# Design review: an antibody Fv against 2-phospho-L-lactate guanylyltransferase

The target is 2-phospho-L-lactate guanylyltransferase from a Verrucomicrobiota bacterium, possibly only one domain of it. The binder is an antibody Fv. Every structure and every binding outcome here is computed from models, not measured in a laboratory.

Target: MGRHLTFDILPDGGGGYHARCRQADIFTQGETLDEVRKNVLEAVQGHFFDQPNDYFVNFQVAEERVRIPA

Starting binder: VH: EVQLVESGGGLVKPGGSLRLSCAASGFTFSNGFMNWVRQAPGKGLEWVGRILSKSFGAPTDYAAPVKGRFTISRDDSKNTLYLQMNSLKSEDTAVYYCTTTDLKLRSMAALFYWGQGTLVTVSS VL: QSVLTQPPSVSGAPGQRVTISCTGSSSNINDFTNVYWYQQLPGTAPKLIIYGNIRRPSGVPDRFSASKSGPSASLAITGLQAEDEADYYCQSPDGEDPDVWVFGTGTKVTVL

Computed backbone of the complex, before any changes:
Amino acid sequence: MGRHLTFDILPDGGGGYHARCRQADIFTQGETLDEVRKNVLEAVQGHFFDQPNDYFVNFQVAEERVRIPA
Amino acid sequence: EVQLVESGGGLVKPGGSLRLSCAASGFTFSNGFMNWVRQAPGKGLEWVGRILSKSFGAPTDYAAPVKGRFTISRDDSKNTLYLQMNSLKSEDTAVYYCTTTDLKLRSMAALFYWGQGTLVTVSS
Amino acid sequence: QSVLTQPPSVSGAPGQRVTISCTGSSSNINDFTNVYWYQQLPGTAPKLIIYGNIRRPSGVPDRFSASKSGPSASLAITGLQAEDEADYYCQSPDGEDPDVWVFGTGTKVTVL
Repeated sequence: MGRHLTFDILPDGGGGYHARCRQADIFTQGETLDEVRKNVLEAVQGHFFDQPNDYFVNFQVAEERVRIPA
Repeated sequence: EVQLVESGGGLVKPGGSLRLSCAASGFTFSNGFMNWVRQAPGKGLEWVGRILSKSFGAPTDYAAPVKGRFTISRDDSKNTLYLQMNSLKSEDTAVYYCTTTDLKLRSMAALFYWGQGTLVTVSS
Repeated sequence: QSVLTQPPSVSGAPGQRVTISCTGSSSNINDFTNVYWYQQLPGTAPKLIIYGNIRRPSGVPDRFSASKSGPSASLAITGLQAEDEADYYCQSPDGEDPDVWVFGTGTKVTVL
């Protein structure tokens, strides 16, 4: 079976977006959702540079995450 | 040019408290994933903890030996990272480094930029 | 927390190859986790020399290389030079908590 990677995509404070992988230490940013998706694919390829290209990437455009004050 | 400058180290008695600061410049601090790493004299590196950017919700994670005693915080308006150390023990004696990744590496764990460290001595 | 074990020291003559092992568990070092390597020259802050298991940041010479196999990683220094005399540390996620990071026990490289 191939590898399944899930990226959570959230707005960042600079007006763009960031993406963080749930399974591995991979993150990226971009100004648009399309740019972030492309950057995620590039980052996955770089992260697994020495391994077979056997990945399924799920993009989750998550709800805004808000820390509730105590 | 990225710079990280730690301050606030010094001598403190066991059970005491100390707050370290790390002044950052040369990058957009609000996007930074900030870490503290310590090194006891003549010993190896030990990761202390991390705080992510506010866009990720500024979550913190800590190494087991400091959990519950140390608190990492950030003030993005001052480009400053903090480490509040409470209930200090002799084994907390170390040089404390502020460190962060280069966002171009697309990895949070790749600690590329380091300060020169500040010495904390916990002794009677 | 888990431990990444490195040999305490290795040595080599100038021009030789030395290797440094870093051994954890399958929870530390596996197909999803990466290993990072740091060089610390005497009296200085650490310097990142390997990220993403095998990648070198700009300015790190190609005589530094790394590999990962099973729960272990290895750093190799070929063409050993006097300035390579330093302490070297690996880093990975902790075996119990992937949000916690751990450094290896450290290896002193001595150039004879």

Binder residues carry the prefix H: (heavy chain) or L: (light chain), and residues without a prefix belong to the target. Numbering runs sequentially along each chain.

## The site

The modelled site combines strand residues (R3, L5, D12, H18 to R20, F27, T28), a loop from R22 to I26, and a helix ending near F48, followed by F49 to Q51. It mixes greasy surface, chiefly F27, with charge: R3 and R20 are basic, D25 and E42 acidic.

In the starting model, the heavy chain covers F27 with H:F33, H:L103 and H:M108. H:S107, H:M108 and H:A109 hydrogen-bond to D25, and H:R106 pairs with E42. H:F56 packs on H18 and R20. On the light chain, L:D31 forms a salt bridge with R3, L:F32 and L:N34 contact H47, and L:I54 rests on F49 and D50.

## H:F56Y with L:F32L

Looked at H:F56Y (CDR-H2) with L:F32L (CDR-L1) today. Predicted call: enhances binding. This mutant becomes the running best.

H:Y56 still packs on H18 and R20, and adds a hydrogen bond to the backbone of A19. L:L32 gives up L5, Q23 and a backbone hydrogen bond to H47, keeps R3 and gains F48. Tyrosine's hydroxyl probably helps on this partly polar strand, but the two mutations are not separated.

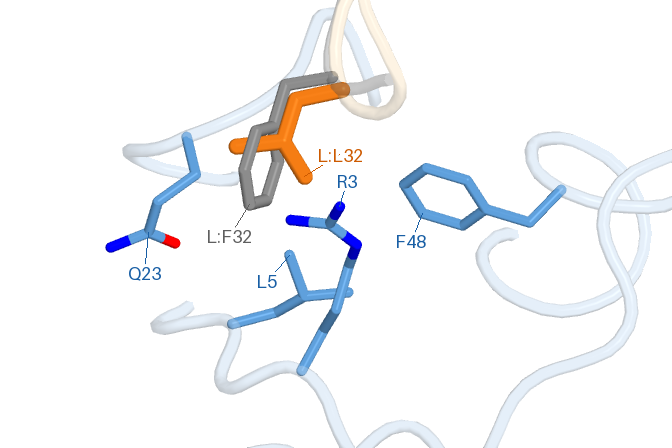
Close-up of L:F32L, old side chain gray and new one orange, with target residues R3, L5, Q23 and F48 in blue. Here and below, any dashes link polar atoms that lie close in one sampled model; a bond that most other predictions lack is treated as absent in the text.

## H:R106I

When H:R106I (CDR-H3) is introduced into the running best, binding to the target is predicted to be severely weakened. The mutation is not kept.

H:R106 makes a backbone-to-backbone hydrogen bond with F27, a hydrogen bond to T28, a salt bridge with E42 and packing on A43. The model finds no reliable placement for H:I106. Isoleucine is uncharged and branched close to the backbone; either trait could matter, and the contacts cannot say which.

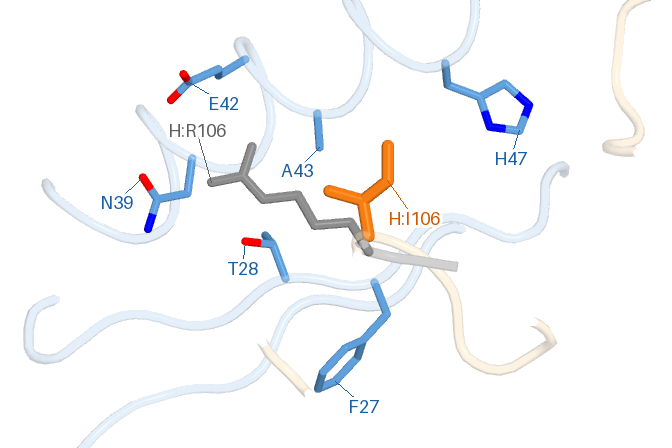
Close-up of H:R106I with target residues F27, T28, N39, E42, A43 and H47.

## H:S55G

Should the binder carry H:S55G (CDR-H2), its predicted affinity for the target will hold steady. The running best stays as it is.

H:S55 makes a backbone hydrogen bond to H18; H:G55 only grazes L10 and H18. H:R106 loses its bonds to F27, T28 and E42, while H:Y56 adds packing on A19 and a hydrogen bond to the backbone of T28, and H:L52 reaches R20. These gains may offset the losses.

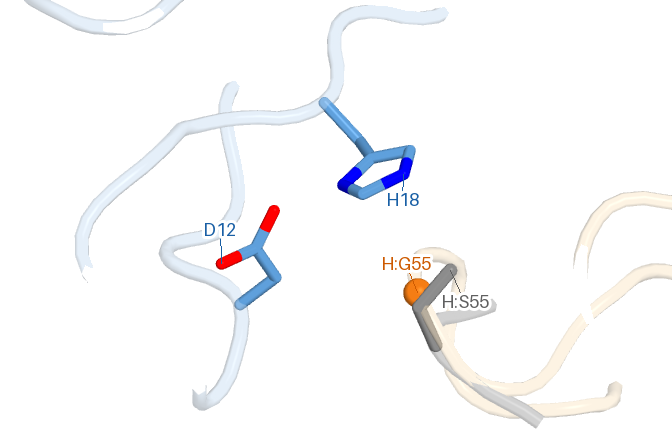
Close-up of H:S55G with target residues D12 and H18.

## H:A109P

The effect of H:A109P (CDR-H3) on binding is predicted to be strongly negative. The running best is unchanged.

H:A109 contributes a backbone hydrogen bond to D25. H:P109 has no dependable modelled position, so its contacts cannot be read. Proline lacks the backbone N-H that other residues have and stiffens the chain, which may not suit this loop.

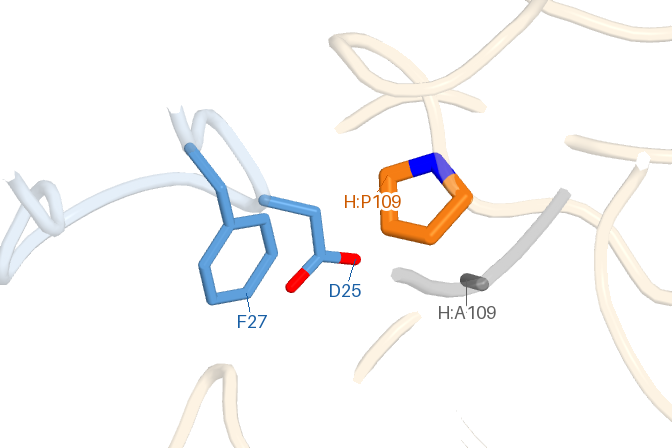
Close-up of H:A109P with target residues D25 and F27.

## H:S55M

Looked at H:S55M (CDR-H2) today. Predicted call: sharply reduces binding. H:S55 stays.

The serine's backbone hydrogen bond to H18 is the contact at stake, and the methionine cannot be placed with confidence. Glycine at this position is predicted to cost nothing, so the likelier problem is methionine's bulk, not the loss of serine's hydroxyl.

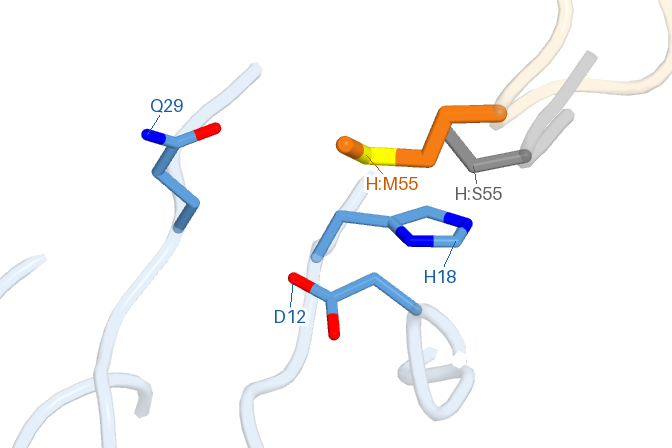
Close-up of H:S55M with target residues D12, H18 and Q29.

## H:R106M

When H:R106M (CDR-H3) is introduced into the running best, binding to the target is predicted to be left essentially unchanged. The arginine is retained.

H:M106 keeps the backbone-to-backbone hydrogen bond with F27 and the packing on A43, but loses T28 and the salt bridge with E42. So charge loss alone does not explain the poor forecast for isoleucine. Methionine is long and unbranched like arginine's chain, and that shape may be what the position tolerates.

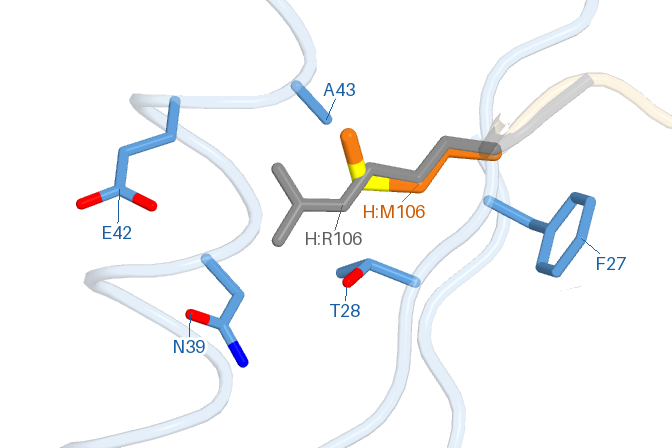
Close-up of H:R106M with target residues F27, T28, N39, E42 and A43.

## L:D31F with L:R55Q

Should the binder carry L:D31F (CDR-L1) and L:R55Q (CDR-L2), its predicted affinity for the target will hold steady. Neither mutation is carried forward.

L:F31 loses the salt bridge with R3 but still packs on that arginine and keeps its backbone hydrogen bond to Q51. L:Q55 retains the hydrogen bond to the backbone of G46, while L:L32 loses F48. An aromatic ring can lie favorably against an arginine, which may make up for the missing charge pair.

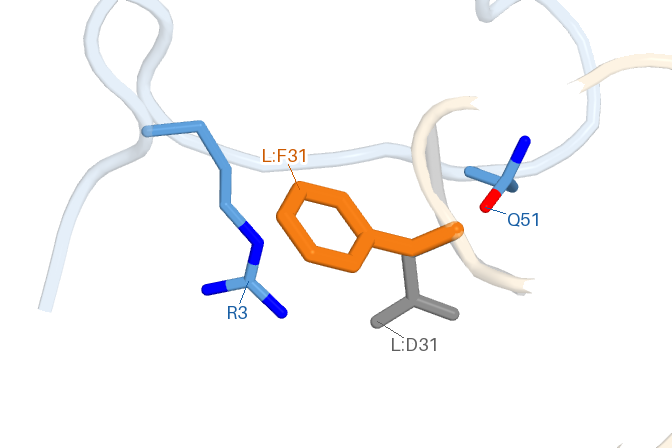
Close-up of L:D31F with target residues R3 and Q51.

## H:M108A

The effect of H:M108A (CDR-H3) on binding is predicted to be positive. The running best now carries H:A108.

H:A108 keeps the backbone hydrogen bond to D25 and the packing on F27, giving up only R20. Around it, H:L52 and H:Y56 both gain F27, and H:Y56 also gains A19. H:L103 loses F27 and L:Y36 loses its hydrogen bond to D25. The smaller side chain probably leaves room for its neighbours to close over F27.

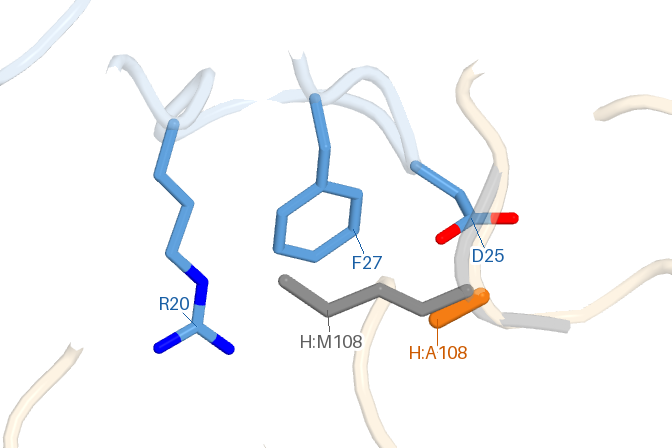
Close-up of H:M108A with target residues R20, D25 and F27.

## H:A109S

Looked at H:A109S (CDR-H3) today. Predicted call: reduces binding. H:A109 remains.

H:S109 preserves the backbone hydrogen bond to D25 and adds another hydrogen bond to the same residue. On contacts alone this looks like a gain, so they do not explain the result.

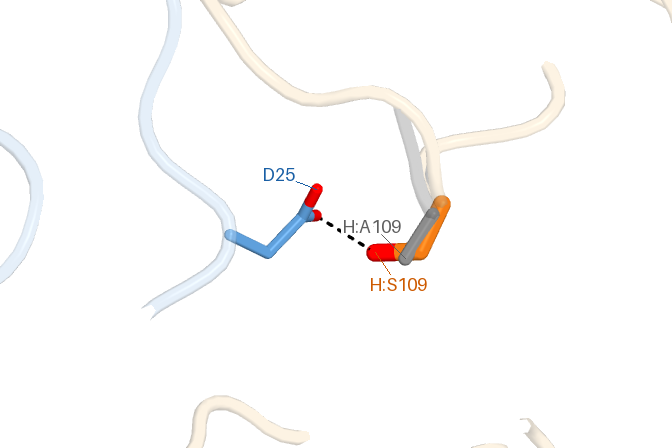
Close-up of H:A109S with target residue D25.

## L:D31Y, L:P93A, L:E96S and L:W101S

When L:D31Y (CDR-L1) is introduced into the running best with L:P93A, L:E96S and L:W101S (all CDR-L3), binding to the target is predicted to be improved. All four mutations are carried forward.

L:Y31 swaps the salt bridge with R3 for packing on R3 and F48, and keeps its backbone hydrogen bond to Q51. The CDR-L3 positions have little or no target contact before or after. L:L32 moves from F48 to Q23 and A24, and L:R55 loses its hydrogen bond to G46. The tyrosine ring is a plausible contributor, but nothing isolates it from the other three.

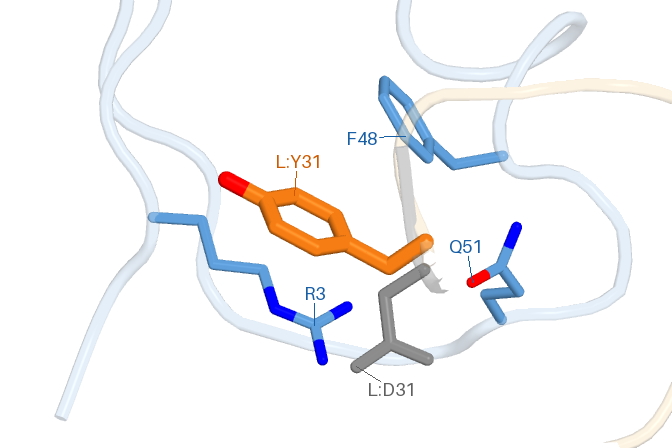
Close-up of L:D31Y with target residues R3, F48 and Q51.

## H:F33Y, H:L52R, H:Y56I and H:S107A

Should the binder carry H:F33Y (CDR-H1), H:L52R and H:Y56I (CDR-H2) and H:S107A (CDR-H3), its predicted affinity for the target will fall steeply. The running best stands.

H:Y33 keeps F27 and gains packing and a hydrogen bond to H18. H:R52 leaves F27 for R20, a like charge. H:I56 loses A19, R20, F27 and T28, keeping H18 and adding L10. H:A107 no longer hydrogen-bonds to D25. Repulsion between H:R52 and R20 may contribute, though the blame cannot be divided among four mutations.

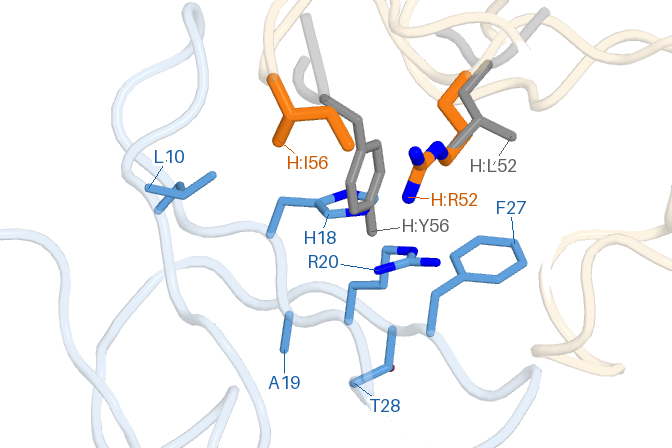
Close-up of H:Y56I and H:L52R with target residues L10, H18, A19, R20, F27 and T28.

## H:A109H

The effect of H:A109H (CDR-H3) on binding is predicted to be negative. Alanine stays in place.

H:H109 keeps the backbone hydrogen bond to D25 and packs on that residue too. Elsewhere, H:S55 gains a hydrogen bond to H18, but L:Y31 loses F48 and L:L32 loses A24. Proline, serine and histidine are all larger than alanine, so limited space at this position is a reasonable guess.

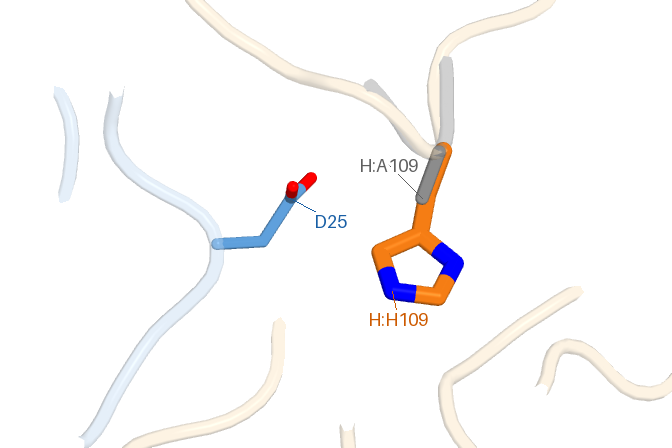
Close-up of H:A109H with target residue D25.

## H:A108P

Looked at H:A108P (CDR-H3) today. Predicted call: sharply reduces binding. H:A108 is kept.

H:P108 still packs on F27, but the backbone hydrogen bond to D25 is gone. H:R106 also loses its contacts with F27, and H:Y56 loses A19. H:R50 gains a salt bridge with D25, while acidic L:D99 now sits near that same acid. Proline's missing backbone N-H probably accounts for the lost bond at 108.

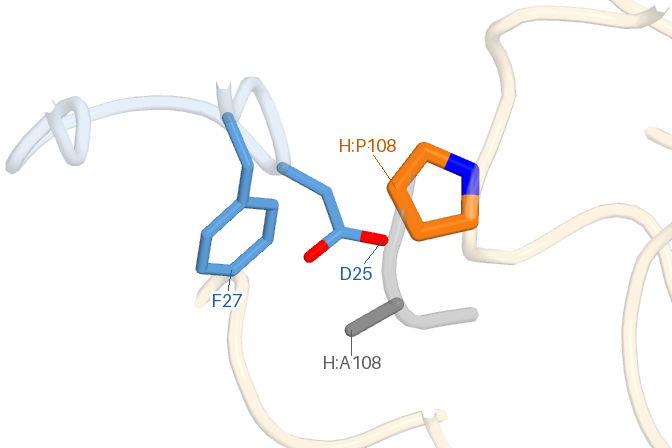
Close-up of H:A108P with target residues D25 and F27.

## H:S55H, H:Y56I, H:A108H and L:D99Y

When H:S55H, H:Y56I (both CDR-H2), H:A108H (CDR-H3) and L:D99Y (CDR-L3) are introduced into the running best, binding to the target is predicted to be severely weakened. None is kept.

The whole binder shifts on the target. H:H55 packs on D12, and H:I56 trades its broad contacts for G13. H:H108 stays on F27 but loses the backbone hydrogen bond to D25. L:Y99 packs on R20 without the former salt bridge, and H:R106 loses F27 and E42. Losing the charge pair with R20 may matter, but the mutations cannot be separated.

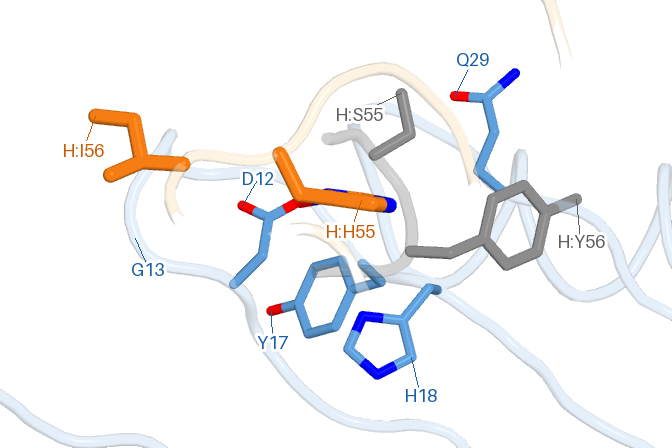
Close-up of H:Y56I and H:S55H, the old binder laid onto the new pose, with target residues D12, G13, Y17, H18 and Q29.

## L:L32T

Should the binder carry L:L32T (CDR-L1), its predicted affinity for the target will hold steady. The running best keeps leucine.

L:T32 retains packing on A24 and the backbone hydrogen bond to H47. It replaces packing on Q23 with a hydrogen bond to that residue's backbone, while L:P98 loses Q23. The new polar contact may balance the lost greasy one.

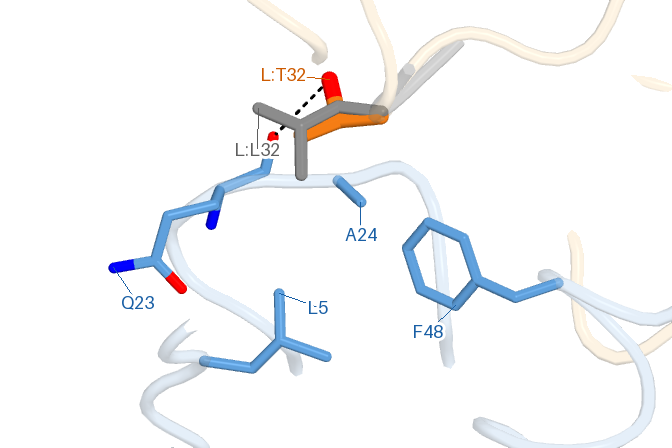
Close-up of L:L32T with target residues L5, Q23, A24 and F48.

## H:S55F, L:Y31L, L:L32V and L:Y36S

The effect of H:S55F (CDR-H2) with L:Y31L, L:L32V and L:Y36S (all CDR-L1) on binding is predicted to be strongly negative. The running best is retained.

None of the four new residues has a trustworthy modelled position. At stake are the contacts of L:Y31 with R3, F48 and Q51, and those of L:L32 with Q23, A24 and H47; H:S55 and L:Y36 have only marginal ones. Phenylalanine's bulk at H:55 is one possible cause, and the lost aromatic ring at L:31 another.

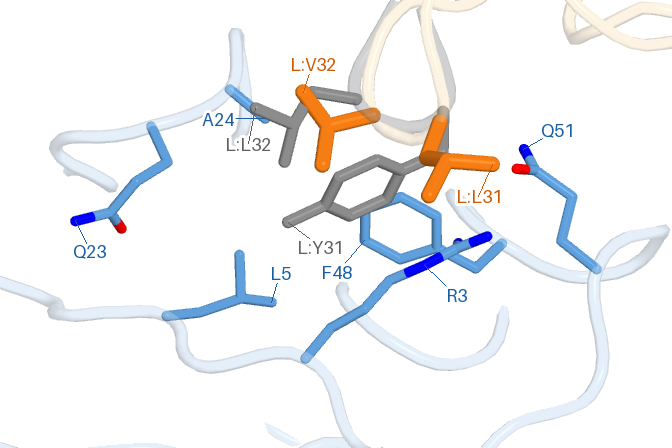
Close-up of L:L32V and L:Y31L with target residues R3, L5, Q23, A24, F48 and Q51.

## H:L52V with L:R55W

Looked at H:L52V (CDR-H2) with L:R55W (CDR-L2) today. Predicted call: sharply reduces binding. Both original residues stay.

H:V52 loses F27 and packs on R20. L:W55 keeps F49 and adds a hydrogen bond to the backbone of G46. Nearby, H:Y56 loses A19 and its bond to T28, and L:Y31 loses F48. Valine is shorter than leucine and may not fill the space beside F27, but the pair is untested separately.

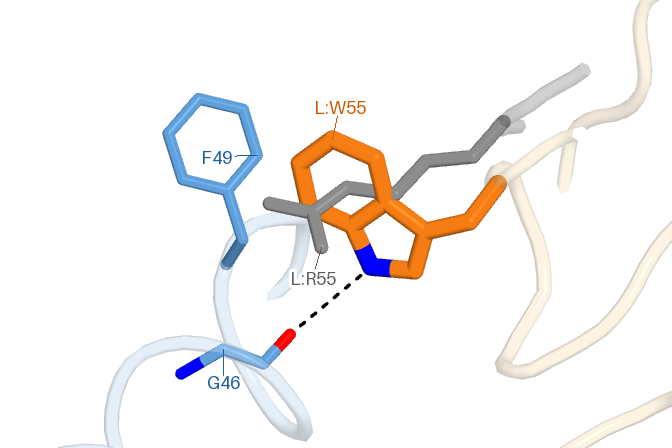
Close-up of L:R55W with target residues G46 and F49.

## H:Y56R, H:P59D, L:L32Q and L:R55Y

When H:Y56R and H:P59D (both CDR-H2), L:L32Q (CDR-L1) and L:R55Y (CDR-L2) are introduced into the running best, binding to the target is predicted to be severely weakened. The running best stays as it is.

The model settles on no convincing arrangement for any of them. H:Y56 has the most to lose: packing on H18, A19, R20 and F27, plus hydrogen bonds to the backbone of A19 and T28. An arginine there would bring positive charge towards R20, a possible but unisolated cause.

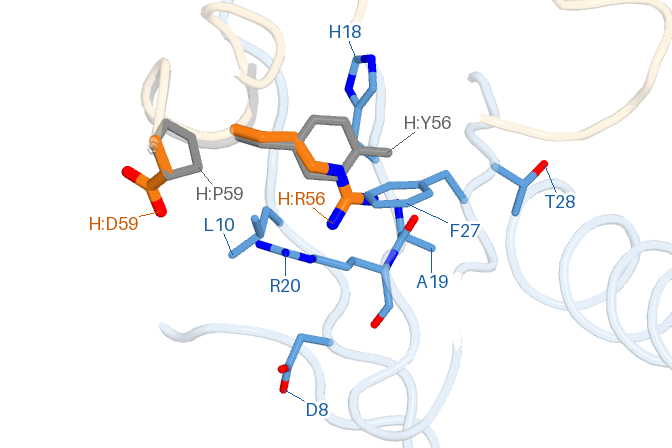
Close-up of H:Y56R and H:P59D, the mutant laid onto the earlier design's pose, with target residues D8, L10, H18, A19, R20, F27 and T28.

## The best design

The overall best carries H:F56Y, H:M108A, L:D31Y, L:F32L, L:P93A, L:E96S and L:W101S. Its predicted binding is far better than that of the starting design, and its modelled interface is confident.

Final binder: VH: EVQLVESGGGLVKPGGSLRLSCAASGFTFSNGFMNWVRQAPGKGLEWVGRILSKSYGAPTDYAAPVKGRFTISRDDSKNTLYLQMNSLKSEDTAVYYCTTTDLKLRSAAALFYWGQGTLVTVSS VL: QSVLTQPPSVSGAPGQRVTISCTGSSSNINYLTNVYWYQQLPGTAPKLIIYGNIRRPSGVPDRFSASKSGPSASLAITGLQAEDEADYYCQSADGSDPDVSVFGTGTKVTVL

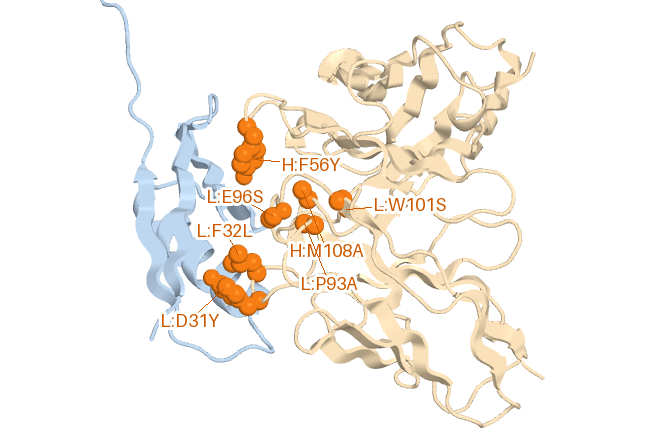
The whole final complex, target pale blue and binder pale orange, with the side chains that differ from the start as orange spheres.

## What this target wants from a binder

The predictions favor a heavy chain that closes tightly around F27 while holding D25 through the CDR-H3 backbone. H:108 and H:109 call for small residues, with alanine the best tried at both. Proline is the one to avoid: it is forecast to be very costly at either position. At H:109, even serine and histidine, which keep the bond to D25, are predicted to be worse.

At H:56, tyrosine suits the mixed surface of H18, A19, R20 and F27. Isoleucine and arginine appear only in combinations that fare badly, so the case against them is suggestive. H:55 favors something small: serine and glycine look equivalent, methionine is predicted to be harmful, and histidine and phenylalanine fail only in company. H:106 accepts arginine or methionine but not isoleucine, so the salt bridge with E42 seems dispensable. H:L52 is best left on F27, since its arginine and valine replacements both sit in losing combinations.

On the light chain, L:31 favors an aromatic residue against R3, although tyrosine's benefit is not isolated. L:32 takes leucine or threonine about equally; valine and glutamine are tested only in failing groups. L:55 seems to tolerate glutamine, while the evidence against tryptophan and tyrosine is confounded. An acid at L:99 can pair with R20 and is worth keeping, though its replacement was never tested alone. L:N34, L:N53 and L:I54 hold H47, F49 and D50 in the model and remain untested, so the predictions offer no reason to disturb them.